# Tuning a minibinder against a winged helix-turn-helix regulator

The target is a winged helix-turn-helix transcriptional regulator from the Terrabacteria group, or possibly one domain of it.

Target sequence: MKPEDQLSSIFAALADPIRREILVRLSRGPASVGEVAAPFEVSAPAISQHLKVLERAGLVTRTVQAQWRTLSLRPEPLDEAAAWVEQQRREWNLRLDSLAEHLERMQQRDPRQGRKDRQHRQHPQHLRKPQKPRNPQNSQNSTGNSGRGHPEEEETER

The site is mostly helical, with nonpolar and aromatic side chains flanked by charged ones. Our binder has 66 residues and two helices.

Starting binder: MKEAEAAEAMENIEKMFEEMEEKLDRILEMLEEGGDDEEVIQEAKKLYAESDEFFDFVERLLKLAQ

Co-folded model of the target and the binder:
Amino acid sequence: MKPEDQLSSIFAALADPIRREILVRLSRGPASVGEVAAPFEVSAPAISQHLKVLERAGLVTRTVQAQWRTLSLRPEPLDEAAAWVEQQRREWNLRLDSLAEHLERMQQRDPRQGRKDRQHRQHPQHLRKPQKPRNPQNSQNSTGNSGRGHPEEEETER
Amino acid sequence: MKEAEAAEAMENIEKMFEEMEEKLDRILEMLEEGGDDEEVIQEAKKLYAESDEFFDFVERLLKLAQ
């Protein structure tokens, strides 16, 4: 899957609640345009535009049988996008697990000494906090945390 | 669908991912500066939770289960 082009199209198609409802309806089976449009209080041109967006994203296809047109969900692009997101999540979690393992090794050496002697380890440039000389470190950047207790819920940075 | 709308949606997701990367960089700097071990662990737990919420949201959109 080409991640940038296909993902952008899929997420743009999913941004509208009407389009998401159309996809939910089609996940239950094929439907006519009229069946898809019936629950919504929008114009026929608006429904037609929504369907064009879904078709261009590869999420919906049409089949013509005699004079009838049937819309069907194509789940493959959604499944591929989901697999890509799951892979990104796994890679991200591996990086966080590596950080947690690093922290455990530092605590096993000397919890008190480890806090005072770690300034030469890694180089994240945009977060420089030489706070120890001027401030006791125990509270100034100790806003919420991601340590261990009851931690999560916070999207806020410190 | 217009390319501008697709680009905007992808940009929002990329920006959220960049924010998560920036938080990880800050945690790594706290380690380098000899910060409080408990504070670093708490910040890492917050980042785990924030990234879980982000990935859960995106995965839910892709599964149409809202």

At the outset it lies against target F11 and follows the stretch from target L78 to Q107. All structures and binding outcomes here are computed, not measured. Each mutant is made from, and compared with, the best design so far, called the parent. Residues belong to the binder unless marked as the target's.

## M10H, F17T and M30W

M10 grazes target S8, F17 grazes target Q88, and M30 has no lasting contact. Relative to the parent, predicted binding deteriorates. The binder shifts, H10 rests on target S8 and A12, and T17 loses touch. Making two nonpolar side chains polar may be the cost, and the parent stays.

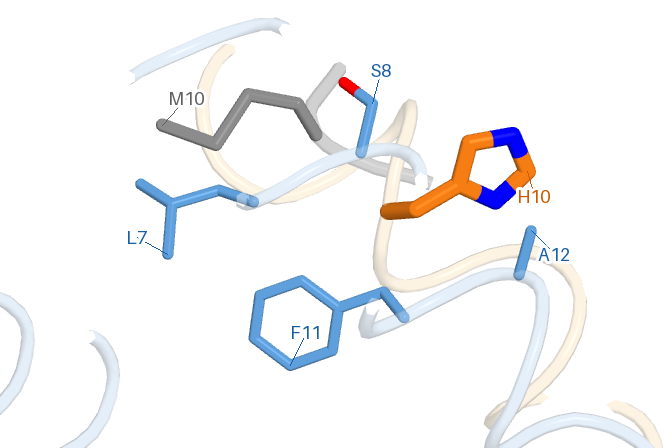
M10H beside target L7, S8, F11 and A12, with the old side chain gray, the new one orange and target residues blue. Here and below, any dashes link polar atoms that lie close in one sampled model; the text counts only contacts that most of the models share.

## L28K, E39N and L47Y

L28 brushes target L99, E39 has no regular partner, and L47 lies against target W92. The computed outcome is strongly negative for binding. Y47 reaches target W92 and L96, but the binder moves, K28 disengages, and L64 leaves target L23 and L78. The new charge or the larger ring may unsettle the fit. We keep the parent.

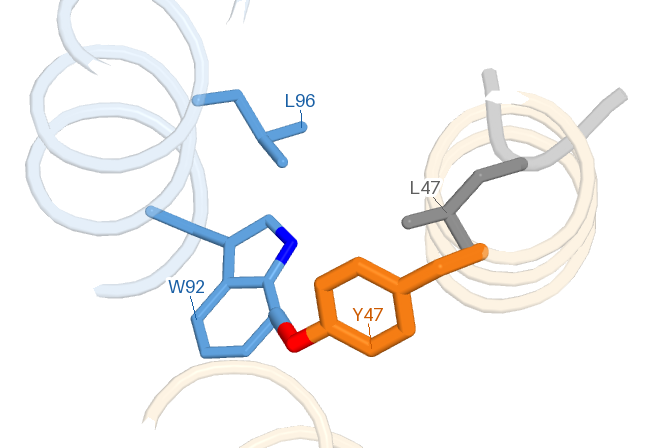
L47Y with target W92 and L96.

## E19I and D37P

E19 makes no persistent contact, while D37, at the start of helix 2, leans on target Q107. Predicted binding is better than the parent's, so both changes carry forward. Neither new residue holds the target in the shifted pose, and K2 approaches the like-charged target R56. The contacts do not explain the gain, though proline often suits a helix's first turn.

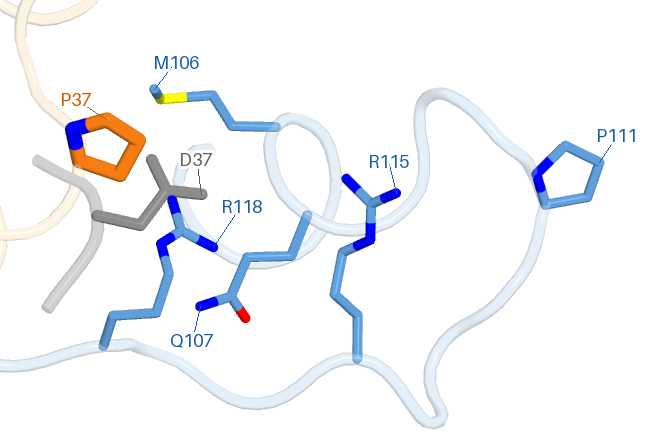
D37P with target M106, Q107, P111, R115 and R118.

## E39K and A49V

Neither E39 nor A49, both in helix 2, engages the target. What these changes do, basically, is leave predicted binding as it was. The binder shifts and M10 meets target F11, but the new side chains remain unengaged, which probably explains the tolerance. Neither is kept.

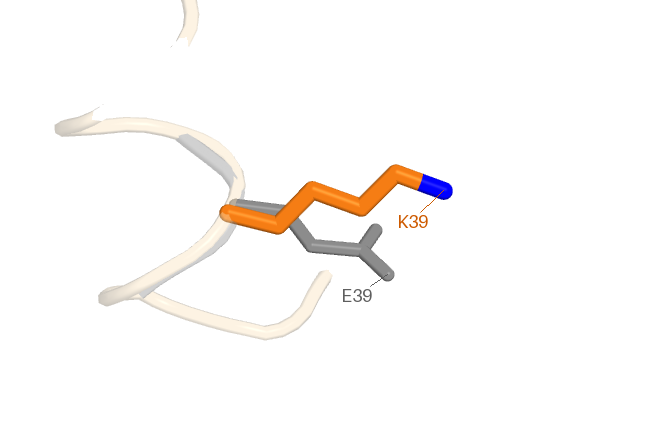
E39K, with the old binder overlaid on the new pose and no target residue near enough to draw.

## E39Q and L62W

E39 lacks a target partner, whereas L62, late in helix 2, nestles among target F11, A81, A82 and V85. Modelled binding deteriorates sharply, and the mutant is dropped. It cannot be placed reliably on the target, plausibly because tryptophan is too bulky for the leucine's niche.

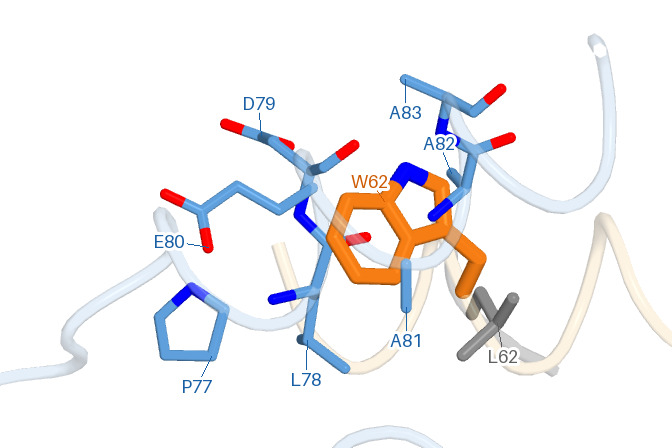
L62W overlaid on the parent's pose, near target L78, A81 and A82.

## D36H and F55Q

D36, in the loop between the helices, has no stable contact. F55 in helix 2 sits against target V85, Q88, R89 and W92. Against the parent, the computed outcome is heavily negative for binding. No dependable pose emerges, and the parent stands. Glutamine probably cannot replace the ring's broad nonpolar face.

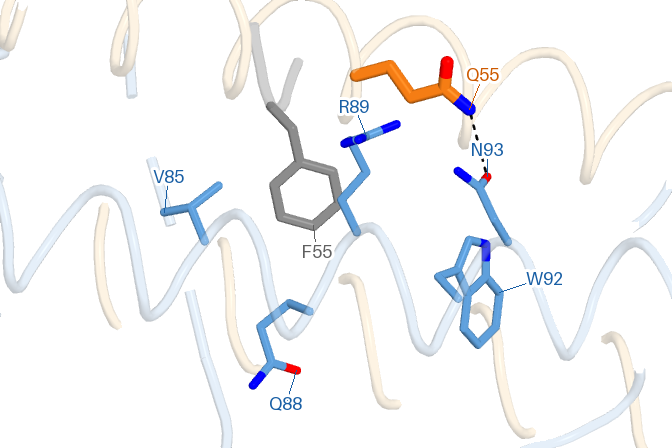
F55Q among target V85, Q88, R89 and W92.

## G35D, E38A and I41L

Loop residue G35 and nearby E38 are unengaged, while I41 touches target L103. The mutant is predicted to bind better and becomes the parent. In a shifted pose, L41 spans target A100 and L103, A38 skims target Q107, and M10 trades target S8 for target F11, L14 and A15. Broader nonpolar packing may help, but no single change can take the credit.

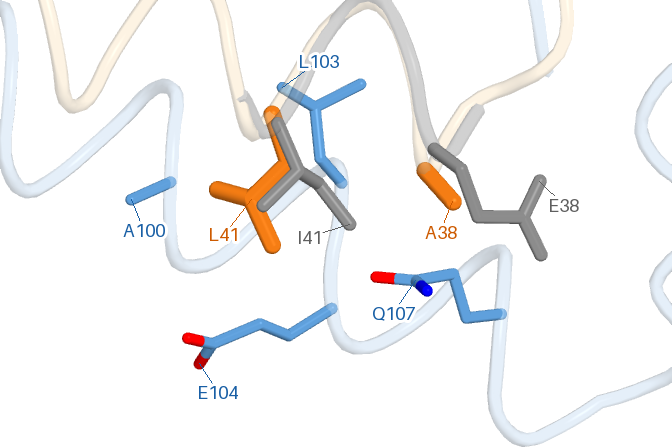
I41L and E38A near target A100, L103, E104 and Q107, with the old binder overlaid on the new pose.

## E21R and E59R

E21 in helix 1 forms a salt bridge with target R95 and touches target K129. E59 in helix 2 pairs with target R89 but lies near target E86. What these reversals do in the model is greatly reduce binding, so they are discarded. The pose is now uncertain. Arginines facing positive target residues suggest repulsion, though either change could dominate.

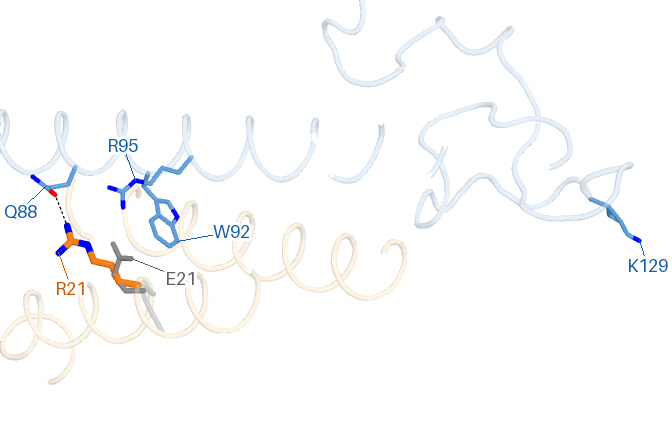
E21R with target Q88, W92, R95 and K129.

## I27M, D52N and F55K

I27 just reaches target L99, D52 holds target R89 by a salt bridge and a backbone hydrogen bond, and F55 covers target V85, Q88, R89 and W92. Predicted binding deteriorates severely, and the parent remains. With no trustworthy pose, we can only suspect the lysine, which removes a ring and puts positive charge beside target R89.

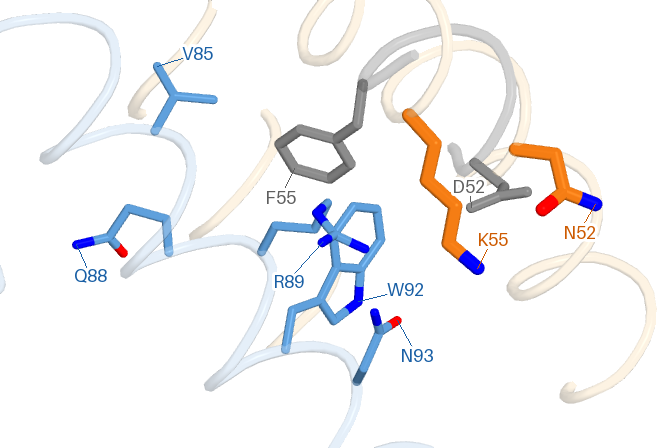
F55K and D52N near target V85, Q88, R89 and W92.

## A38P and L62R

A38 lightly touches target Q107, and L62 fills its niche by target F11, A81, A82 and V85. The computed result is very unfavorable for binding, and neither change survives. The binder finds no convincing placement. Burying arginine is probably costly, and a second proline beside P37 could also distort the helix.

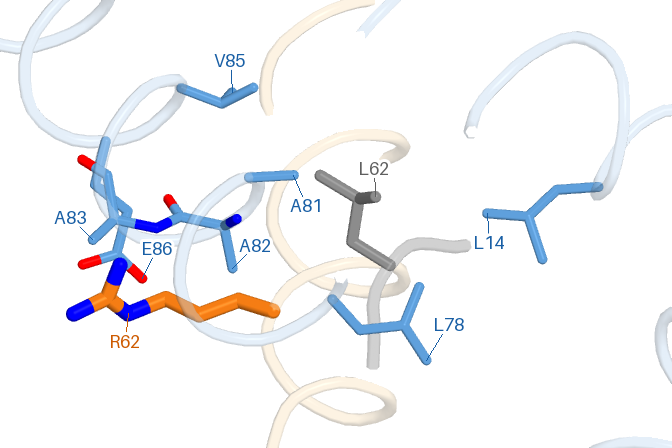
L62R overlaid on the parent's pose, near target L14, L78, A81, A82 and V85.

## D52K and E59L

D52 and E59 both pair with target R89, and E59 also neighbors target E86. Expected binding is on par with that of the parent, which we retain. K52 disengages, while L59 lies on target A82, V85 and E86. New packing and relief of repulsion may offset the lost salt bridges, or D56 may be partner enough for target R89.

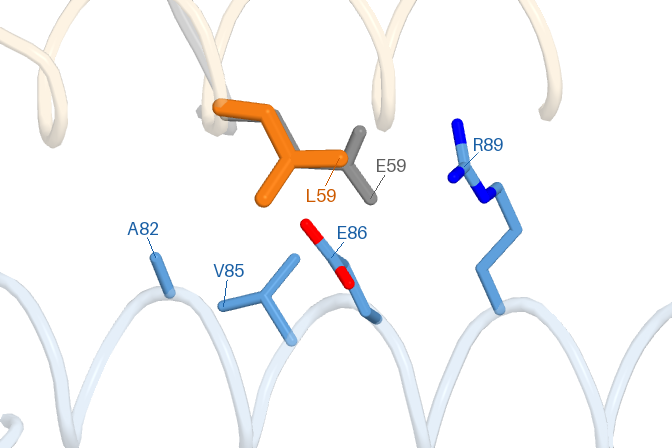
E59L with target A82, V85, E86 and R89.

## A7L, E14Q and E21G

A7 grazes target A15, E14 sits near the like-charged target E4, and E21 contacts target R95 and K129. The net effect is to reduce predicted binding, so the parent stays. L7 brushes target A15 and R20, Q14 is unengaged, and G21 only skims target W92. As the binder shifts, L28 loses target H123, L127 and R128. Glycine is a plausible cause, since it removes a salt bridge and tends to loosen helices.

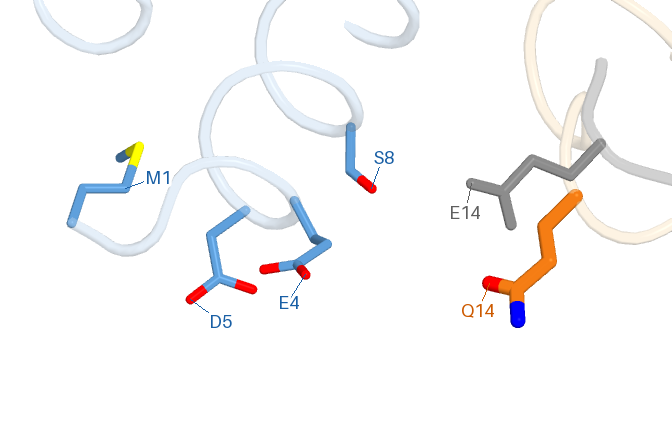
E14Q with target M1, E4, D5 and S8.

## E8I and A9S

E8 and A9, in the loop before helix 1, have no consistent target contact. Relative to the parent, modelled binding improves, and both changes are adopted. I8 settles on target F11 and A15, and S9 grazes target F11. M10 moves from target L14 and A15 to target L7, S8 and W84, while L64 loses target L78. Fuller nonpolar coverage around target F11 is the likely benefit.

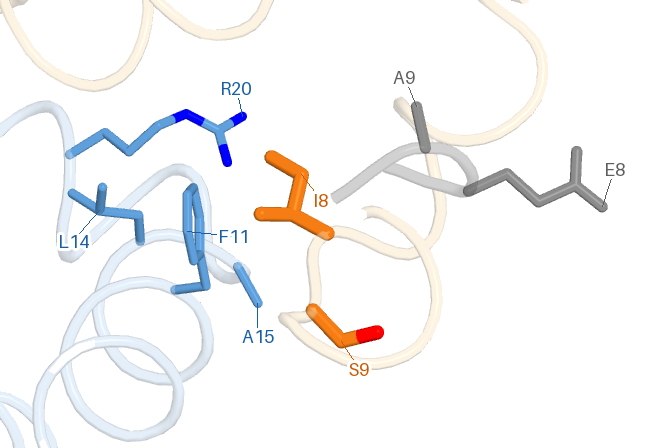
E8I and A9S near target F11, L14, A15 and R20, with the old binder overlaid on the new pose.

## M10Q, D36F and P37W

M10 now lies among target L7, S8, F11 and W84, D36 is unengaged, and P37 touches target M106. The computed outcome is steeply negative for binding, and we discard the mutant. Its placement is unresolved. Glutamine may be too polar for methionine's surroundings, or the new rings may disrupt the turn between the helices.

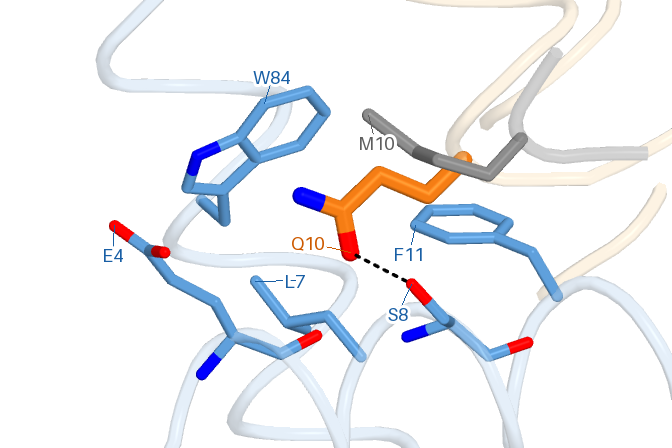
M10Q among target L7, S8, F11 and W84.

## D56E and K63R

D56 pairs with target R89, while K63 pairs with target E86 and touches target A82. Predicted binding matches the parent's, and the changes are not adopted. E56 and R63 preserve the salt bridges, which probably explains the tolerance, although R63 leaves target A82 and D52 loses its backbone hydrogen bond to target R89.

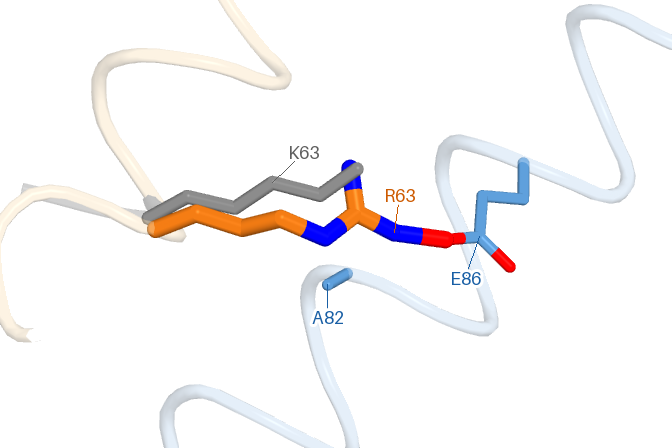
K63R with target A82 and E86.

## A38H and F55Y

A38 brushes target Q107, and F55 rests on target V85, Q88, R89 and W92. These changes basically leave computed binding where it was, so the parent continues. H38 gains a hydrogen bond to target Q107 without evident benefit. Y55 keeps phenylalanine's partners, suggesting that the aromatic ring is what matters.

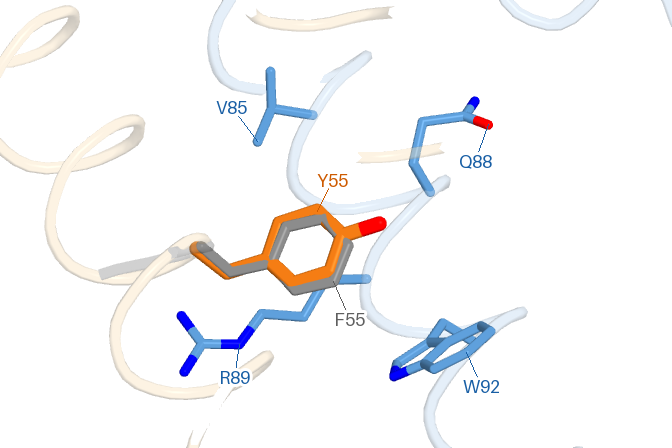
F55Y among target V85, Q88, R89 and W92.

## Y48H and L62W

Y48, midway along helix 2, lies on target N93 and L96, and L62 meets target F11, A81, A82 and V85. Predicted binding deteriorates greatly, and the parent is kept. H48 retains target L96 and hydrogen-bonds to target N93, while W62 adds target L14. Elsewhere, L24 loses target L96, and L28 and E32 lose contacts with target H123. As in the earlier L62W mutant, bulk may disturb the overall fit, though H48 could contribute.

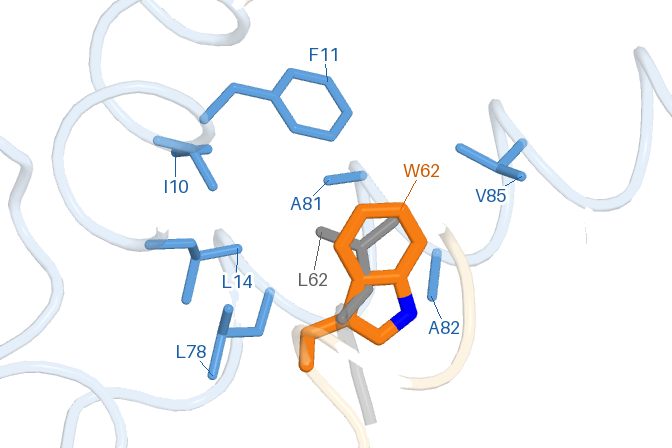
L62W among target F11, L14, A81, A82 and V85.

## L28N and L64A

L28 in helix 1 contacts target L99, H123, L127 and R128. L64, in the binder's tail, contacts target R20 and L23. The computed outcome is negative for binding, and both changes are dropped. N28 only grazes target L99, and A64 only target V24. A65 and Q66 find new contacts, but these apparently cannot replace the leucines' packing.

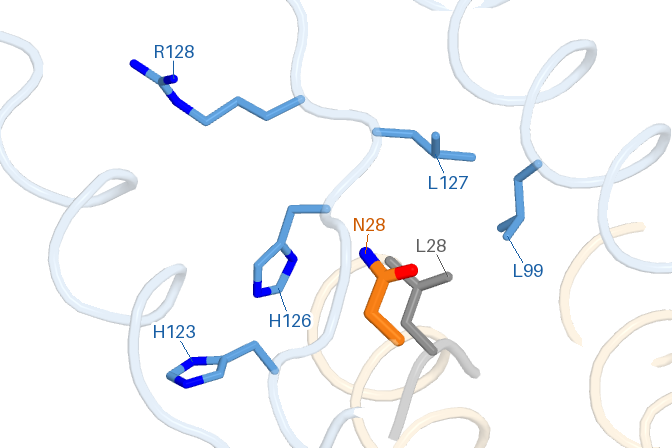
L28N with target L99, H123, L127 and R128.

## L62A and K63E

L62 occupies the niche by target F11, A81, A82 and V85, while K63 touches target A82 and pairs with target E86. Predicted binding is worse than that of the parent, which stands. A62 reaches only target A81 and A82, E63 faces the like-charged target E86, and F55 loses target V85. An underfilled niche and repulsion may both contribute.

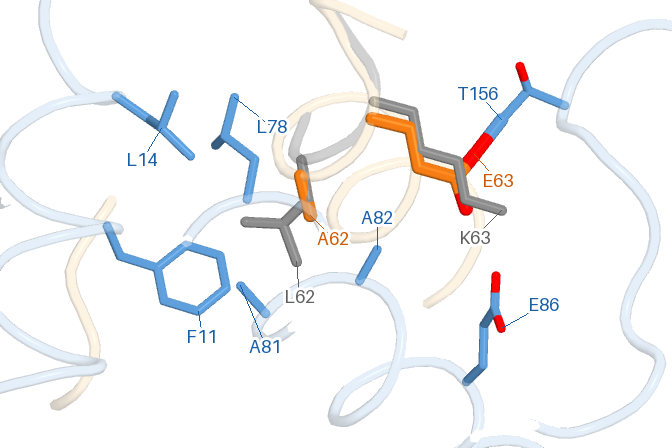
L62A and K63E near target F11, A81, A82 and E86.

## The resulting design

The best design comes from the E8I and A9S mutant, which also inherits E19I, G35D, D37P, E38A and I41L. It is predicted to bind far better than the starting binder, and its interface is modelled with confidence.

Final binder: MKEAEAAISMENIEKMFEIMEEKLDRILEMLEEGDDPAEVLQEAKKLYAESDEFFDFVERLLKLAQ

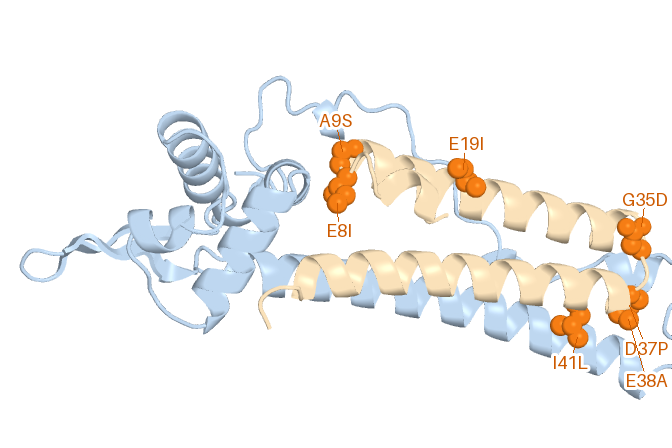
The final complex, with the target pale blue, the binder pale orange and side chains that differ from the start as orange spheres.

## What this target wants

The predictions favor a long nonpolar face, although changes were always made in groups, so each position's role is an inference. I8, M10 and I13 gather around target F11. M20, L24, L47 and S51 surround target W92, and L31, V40 and L41 cover target L103. The strongest patterns favor an aromatic ring at binder position 55, either phenylalanine or tyrosine, and leucine at 62. Leucines at 28 and 64 also appear worth keeping.

Among charged residues, the predictions favor glutamate at binder position 21, facing target R95, and lysine or arginine at 63, facing target E86. The acids around target R89 seem more negotiable, since D52 and E59 can be replaced together while D56 remains.

The changes to avoid, on these predictions, are glutamine or lysine at binder position 55, a bulky, charged or tiny side chain at 62, polar replacements at 10 and 28, and loss of the acid at 21. An added local contact is no guarantee of better predicted binding, because the rest of the binder may lose its fit.